The target is a YncE family protein from a Nocardia species.

Target sequence: MGSGSYAVDPVTKSVVGSIDSPVGGELLVVDPRTNTAFITSDSKIVVLDLAKGVYAGTIDLGHRGYWIAIDPAAGNVYVPASGTSGSAGLTVIDTATRTVKGVINIGDSAEGITADPLSHKVYVRPLASEIIVVEPCATMKCN

Starting binder sequence: MIKYESDKFTIEAEVDDDGIANGALFDKDGNVKASIVIMNPEKEKVNAVLLLRRDGKLHFFLLRNVSIEDVFETIDEYIQ

Here is the predicted structure of the unmutated complex.
């Protein structure tokens, strides 16, 4: 087990757990193909496997993250750097392996992100400028 | 749309095209106290997640293979 804890409640078949999250600010996406939830929390992604009912650990982002998007068909979760960290990375997480497959430099922290499941493009809203369009599947392997 | 109301809180969640209900738990003042996700809420048994931040920790509750009423009752017992 990484940082964090959990327990299974035998009466309700539930998993109860927690991790340190001193700053707060959590967003969640779900991969409907695997029933897996990915939650941003500080510099980590919490992975919850809803199909198996388990806390599957965390993924280190290497930067503070808040905004999160998913393209299930491409097999990617996208988490841009957020806040005042000075980081400009867009972390790409492989949904099948639950690991970081790459980081794309977007030049700024983000205050929003949307993934288009049809074109597989990603639209990132930087803090103070126009939307940045990224094509992850043009530069890295996708499903 | 899923709605649940008790004397302590209200839950509202919208079901998307993939059958995922995503929403929040609101206290009686209208403040968001938690996030909730319910997978395929039309099924007899569902899986659900409740996310609650308290005292610098993110608490998560995974309920698996329970009725949606059991999801709400479990949450009602926890949010005291």
């Amino acid at each position: 087990m990484g940082s964090g804890s959990y327990a299974v409640d035998p009466v309700t078949k539930s998993v109860v757990g927690s991790i340190d999250s001193p700053v707060g600010g959590e967003l969640l996406v779900v991969d409907p193909r695997t029933n897996t939830a990915f939650i941003t929390s500080d510099s980590k992604i919490v992975v919850l496997d809803l199909a198996k009912g388990v806390y599957a650990g965390t993924i280190d982002l290497g930067h503070r993250g808040y905004w999160i998007a998913i393209d299930p068909a491409a097999g990617n979760v996208y988490v841009p750097a957020s806040g005042t960290s000075g980081s400009a990375g867009l972390t790409v997480i492989d949904t099948a392996t639950r690991t970081v497959k790459g980081v794309i430099n977007i030049g700024d922290s983000a205050e929003g992100i949307t993934a288009d499941p049809l074109s597989h493009k990603v639209y990132v809203r930087p803090l103070a400028s126009e939307i940045i369009v990224v094509e992850p599947c043009a530069t890295m392997k996708c499903n | 749309m899923i709605k649940y109301e008790s004397d302590k809180f209200t839950i509202e969640a919208e079901v998307d095209d993939d059958g995922i209900a995503n929403g929040a738990l609101f206290d009686k003042d209208g403040n968001v106290k938690a996030s909730i996700v319910i997978m395929n809420p039309e099924k007899e048994k569902v899986n659900a997640v409740l996310l609650l931040r308290r005292d610098g920790k993110l608490h998560f509750f995974l309920l698996r293979n329970v009725s949606i009423e059991d999801v709400f009752e479990t949450i009602d017992e926890y949010i005291q």

Every structure and outcome here is a computer prediction of binding, and none has been measured.

## Round 1: position 20

Q: What does the swap p.Ile20Val do in the binder's third strand?

A: The calculation rates it about level with the parent, the best design so far, which stays unchanged. Ile20 rests against target Val30, whereas the shorter valine only grazes it. Binder Asn47 gains a hydrogen bond to target Asn35, which may offset the lost packing.

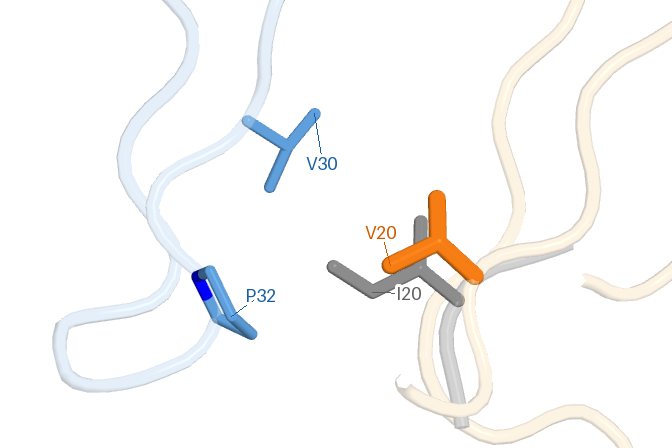
The swap p.Ile20Val near target Val30 and Pro32, with the old side chain gray, the new one orange and target residues blue. These views use one predicted model apiece and draw its polar contacts as dashes; a bond that most other predictions lack is treated as absent in the text.

## Round 2: position 59

Q: How does p.His59Met fare in strand 6?

A: It is predicted to bind far worse and is dropped. Methionine touches target Ser18, as histidine does, but the binder adopts a different pose. That shared contact does not explain why the polar ring is preferred.

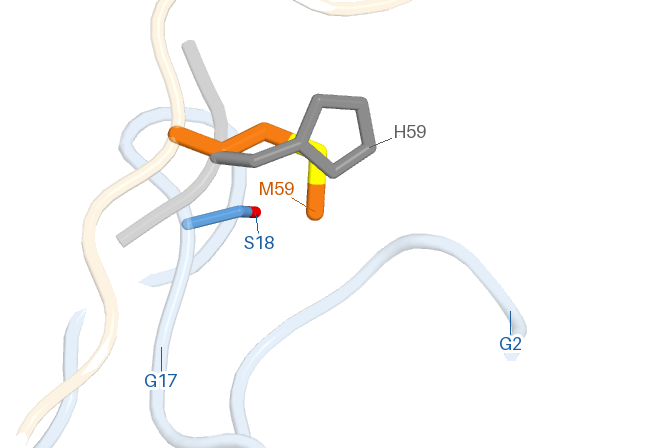
An overlay of p.His59Met near target Gly17 and Ser18.

## Round 3: position 60

Q: What follows from p.Phe60Ile, one residue along?

A: The variant ranks far lower, so phenylalanine stays. Binder Phe60 makes a backbone hydrogen bond with target Gly17 and lies against Gly17, Ser18, Val46, Leu48 and Tyr55. With isoleucine, the model finds no reliable placement for the binder. Glycine leaves an open patch on a strand, which a flat ring probably covers better than a branched side chain.

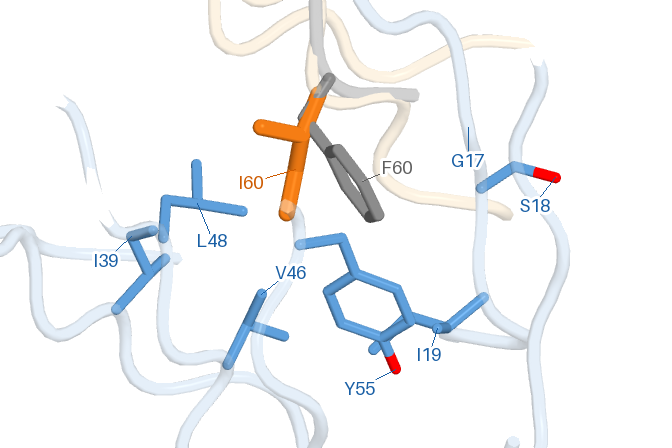
An overlay of p.Phe60Ile among target Gly17, Ser18, Leu48 and Tyr55.

## Round 4: positions 63 and 66

Q: What happens when p.Leu63Lys and p.Val66Leu are combined in strand 6?

A: The pair is disfavored by the calculation, and neither swap is kept. In the parent, Leu63 meets target Ser14 and Val66 brushes target Thr12; neither replacement holds a lasting contact. The pose shifts, and binder Asn47 loses its hydrogen bond to the backbone of target Leu50. This round cannot divide the cost between the swaps.

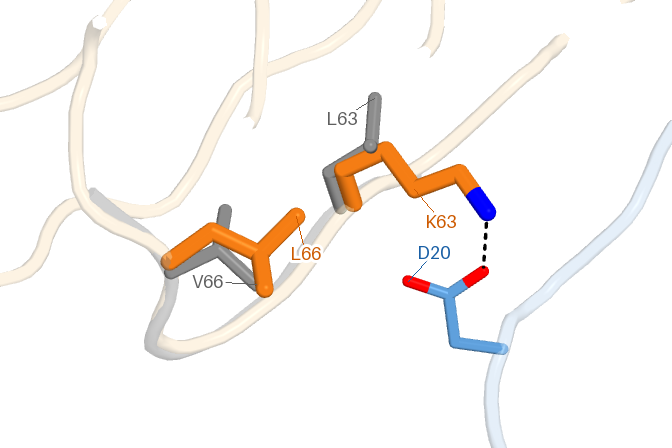
An overlay of p.Leu63Lys and p.Val66Leu, with target Asp20 drawn.

## Round 5: positions 62 and 66

Q: How does p.Leu62Ile do together with p.Val66Leu?

A: This design is predicted to bind better and becomes the parent. Like leucine, Ile62 forms a backbone hydrogen bond with target Val15 and sits among Val15, Leu48, Leu50, Gly53 and Val54. Binder residue 66 still only skims target Thr12, while binder Arg64 gains a hydrogen bond to the backbone of target Ala51. Isoleucine branches close to the backbone and tends to suit strands, so it may steady the pairing, but neither swap is tested alone.

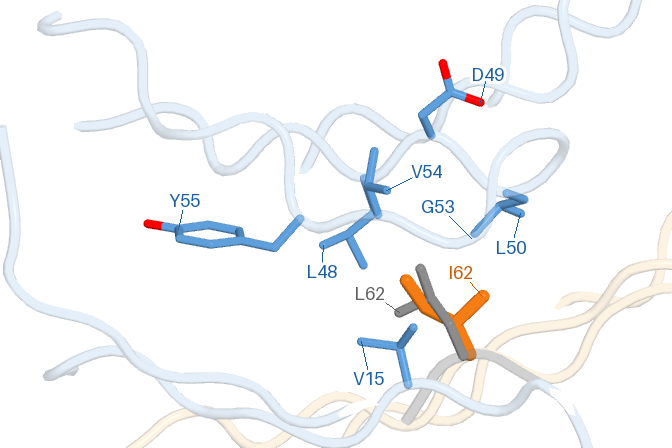
The swap p.Leu62Ile among target Val15, Leu48, Leu50 and Gly53.

## Round 6: positions 62 and 66

Q: What comes of p.Ile62Tyr with p.Leu66Val?

A: The result is inferior by the score, and the parent stands. Tyr62 bonds to the backbone of target Ser14 in place of Val15, adds a hydrogen bond to the Leu50 backbone, and no longer packs against Val15, Leu48 or Val54. Binder Val66 touches target Lys13. The ring may be too large for the hydrophobic site and disturb the strand alignment, although the second swap could contribute.

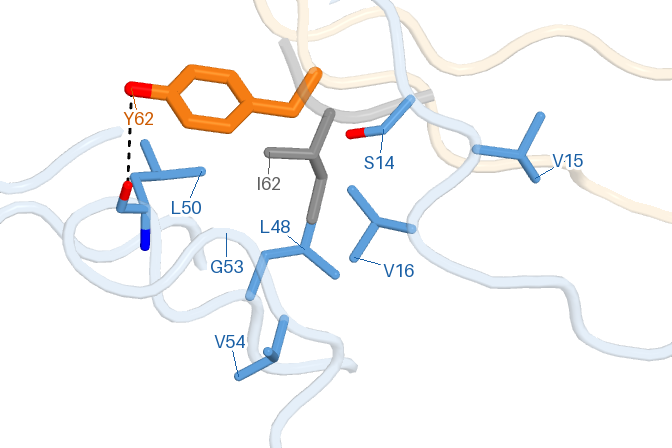
The swap p.Ile62Tyr near target Ser14, Val15, Leu48 and Leu50.

## Round 7: position 49

Q: What is the effect of p.Val49Tyr in strand 5?

A: Predicted binding is far worse, and valine is retained. Binder Val49 makes a hydrophobic contact with target Leu50, while the tyrosine variant yields no trustworthy complex. A large ring with a polar tip probably does not fit this space.

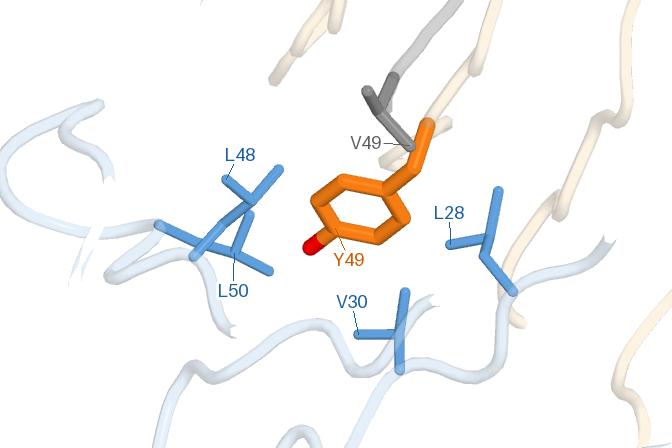
The swap p.Val49Tyr near target Leu28, Val30, Leu48 and Leu50.

## Round 8: position 60

Q: Where does p.Phe60Thr rank?

A: It ranks far below the parent and is discarded. The phenylalanine covers target Gly17, Ser18, Leu48 and Tyr55; with threonine, the binder has no dependable pose. Since hydrophobic isoleucine also ranks far lower, the missing ring is a likelier cause than the added hydroxyl.

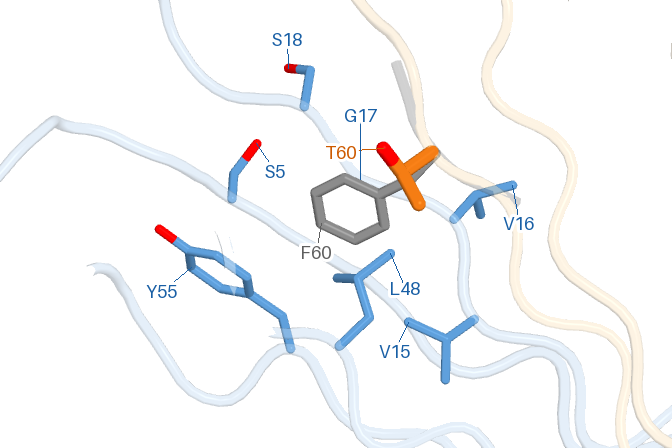
An overlay of p.Phe60Thr near target Gly17, Ser18, Leu48 and Tyr55.

## Round 9: position 39

Q: What does the calculation make of p.Met39Arg in strand 4?

A: It strongly disfavors the swap, so methionine remains. Binder Met39 lies against target Val30 and Asn35, and the arginine variant cannot be placed with confidence. A positive charge may be costly on this partly nonpolar surface, near target Arg33.

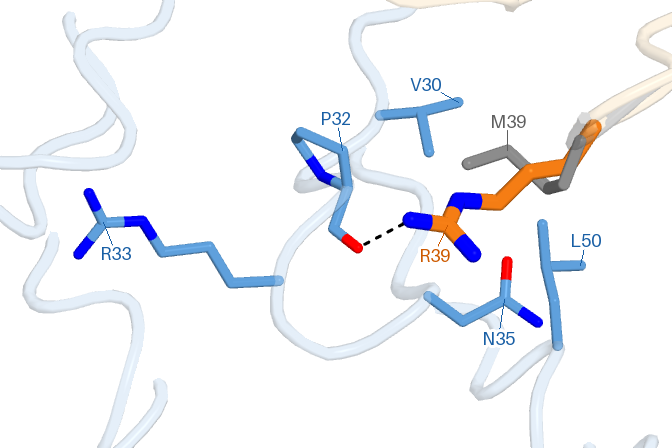
The swap p.Met39Arg near target Val30, Pro32, Arg33 and Asn35.

## Round 10: position 64

Q: How does the binder respond to p.Arg64Tyr in strand 6?

A: By the score it is far inferior, and the parent is unchanged. Arg64 hydrogen-bonds to the backbone of target Ala51 and leans on Lys52. With tyrosine, no convincing arrangement emerges, perhaps because a bulky, rigid ring cannot fit beside this target loop.

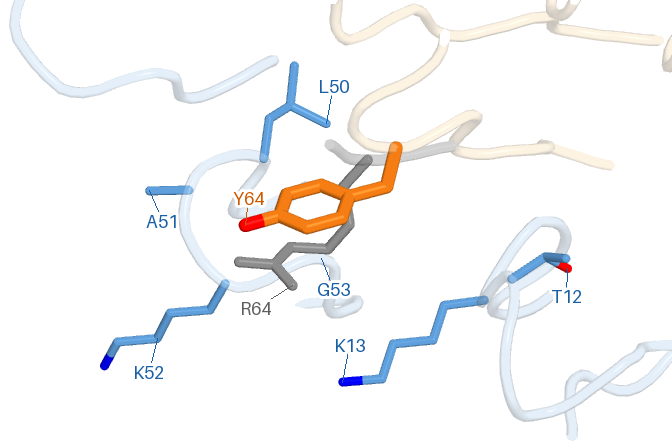
The swap p.Arg64Tyr beside target Leu50, Ala51 and Lys52.

## Round 11: position 66

Q: What does p.Leu66Thr bring?

A: It ranks higher and is carried forward. Leu66 hardly reaches target Thr12, and threonine has no consistent target contact, so contacts do not explain the gain. A small polar residue may simply suit a position that is little buried by the target.

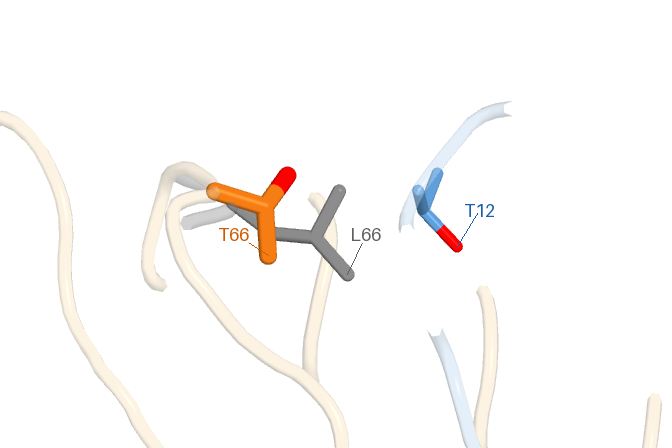
The swap p.Leu66Thr near target Thr12.

## Round 12: position 61

Q: What is the outcome of p.Phe61Tyr in strand 6?

A: The variant is predicted to bind worse and is set aside. Both rings rest on target Val16, although binder Lys57 loses its contact with target Ser18. The added hydroxyl may be unwelcome beside a nonpolar partner, but the contacts offer no clear cause.

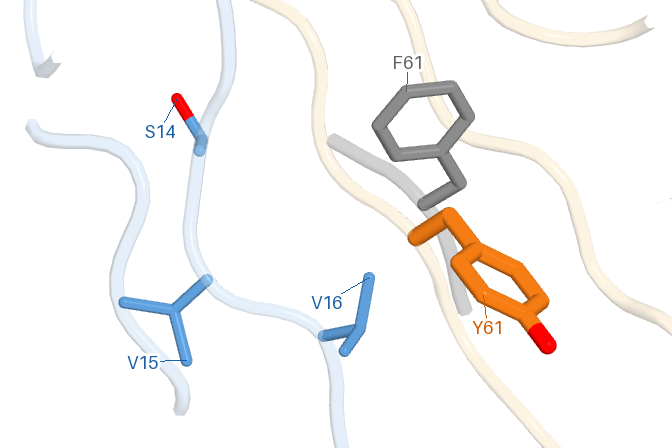
The swap p.Phe61Tyr near target Ser14, Val15 and Val16.

## Round 13: position 63

Q: How does p.Leu63Lys fare alone?

A: It is heavily disfavored by the calculation, and leucine stays. Leu63 has no persistent target contact in this parent, yet lysine leaves the pose uncertain. Lost contacts cannot explain this; leucine may instead support the binder's own fold. The result suggests that lysine also contributes to the decline in round 4.

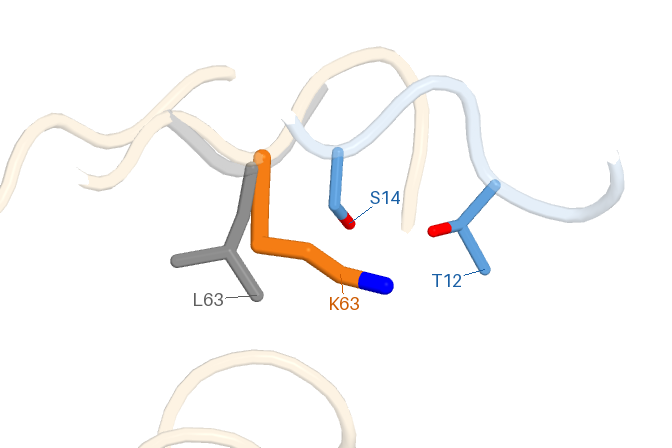
An overlay of p.Leu63Lys near target Thr12 and Ser14.

## Round 14: positions 58 and 62

Q: What happens with p.Leu58Phe and p.Ile62Tyr together in strand 6?

A: The design ranks far lower, and neither swap is adopted. In the parent, Leu58 and Ile62 make backbone hydrogen bonds with target Ile19 and Val15, respectively. The variant docks differently: Phe58 lies along target Leu50 to Gly53, while Tyr62 pairs with target Tyr6 and touches Leu28 and Ile39. The added bulk probably upsets the original pairing, though neither swap can be singled out.

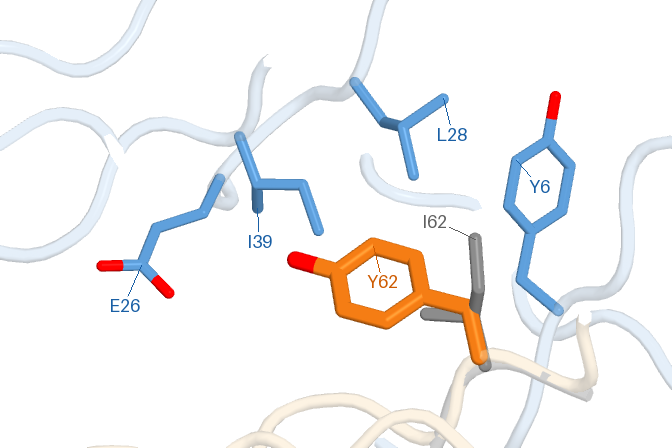
An overlay of p.Ile62Tyr near target Tyr6, Leu28 and Ile39.

## Round 15: position 64

Q: What does p.Arg64Thr do?

A: It is superior by the score and gives a new parent. Arginine bonds to the backbone of target Ala51 and touches Lys52. Thr64 instead makes a backbone hydrogen bond with target Lys13, bonds to the Leu50 backbone and nestles against Ala51. A compact, strand-friendly residue appears to let the pairing extend further, which would also fit the result with bulky tyrosine.

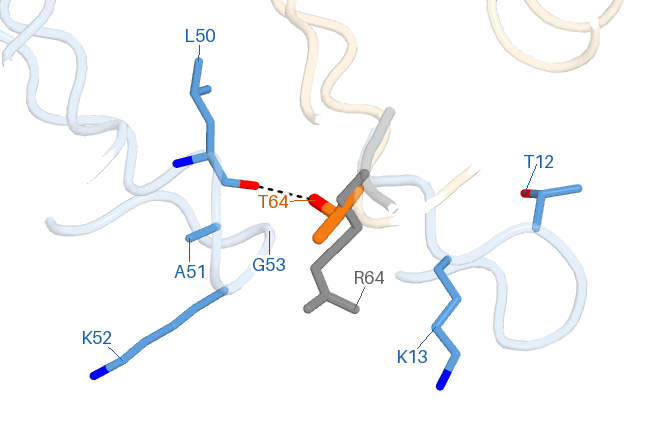
The swap p.Arg64Thr near target Lys13, Leu50, Ala51 and Lys52.

## Round 16: position 60

Q: How does p.Phe60Val compare with the parent?

A: It is predicted to bind far worse, so Phe60 is kept. The pose changes, and valine touches target Ile19, giving up the backbone bond to Gly17 and the packing with Ser18, Leu48 and Tyr55. Like isoleucine and threonine, it probably cannot cover the surface that the ring does.

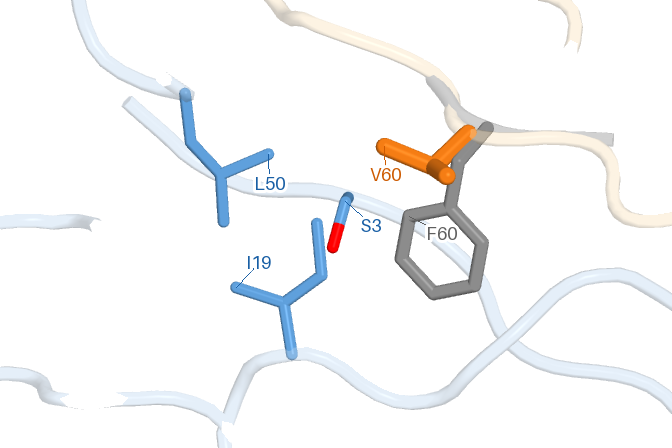
An overlay of p.Phe60Val near target Ser3, Ile19 and Leu50.

## Round 17: position 56

Q: What results from p.Gly56Gln, in the loop before strand 6?

A: The ranking is essentially unchanged, and the parent keeps glycine. Both residues form a backbone hydrogen bond with target Ser21, and glutamine also touches target Pro22. The backbone seems to matter more here than the side chain.

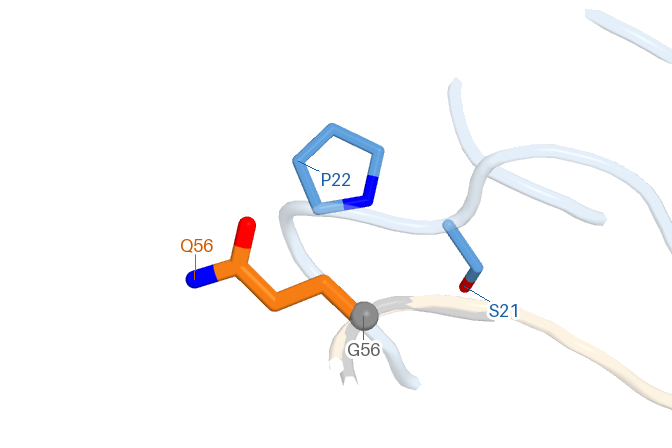
The swap p.Gly56Gln beside target Ser21 and Pro22.

## What the predictions favor

The best design comes from round 15 and differs from the start by p.Leu62Ile, p.Arg64Thr and p.Val66Thr. It ranks far higher than the starting binder, with a confidently modelled interface.

Final binder sequence: MIKYESDKFTIEAEVDDDGIANGALFDKDGNVKASIVIMNPEKEKVNAVLLLRRDGKLHFFILTNTSIEDVFETIDEYIQ

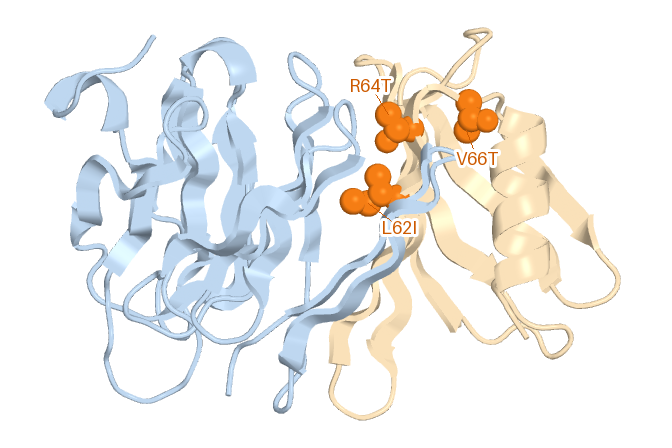
The final complex, with the target pale blue, the binder pale orange and the side chains that differ from the start as orange spheres.

The predictions favor a binder that pairs edge to edge with the target's strand. The backbones of binder residues 56, 58, 60, 62 and 64 hydrogen-bond to target Ser21, Ile19, Gly17, Val15 and Lys13, respectively.

Along this binder strand, they favor phenylalanine at 60 over target Gly17, Leu48 and Tyr55, an aliphatic residue at 62 against target Val15, Leu48 and Leu50, and compact threonine at 64 beside target Ala51. Binder His59, Phe61, Leu63 and Thr66 each outrank the alternatives tried, for less evident reasons.

On neighboring strands, binder Met39 and Val49 provide preferred nonpolar contacts with target Val30 and Leu50. Binder Arg53 and Lys57 form modelled salt bridges with target Glu26 and Asp20, though no swap tests them. Binder positions 20 and 56 tolerate the swaps tried.

The calculations argue against smaller branched residues at binder position 60, positive charge at 39 or 63, methionine at 59, and tyrosine at 49, 61 or 64. Tyrosine at 62 also looks best avoided, although it appears only alongside other swaps.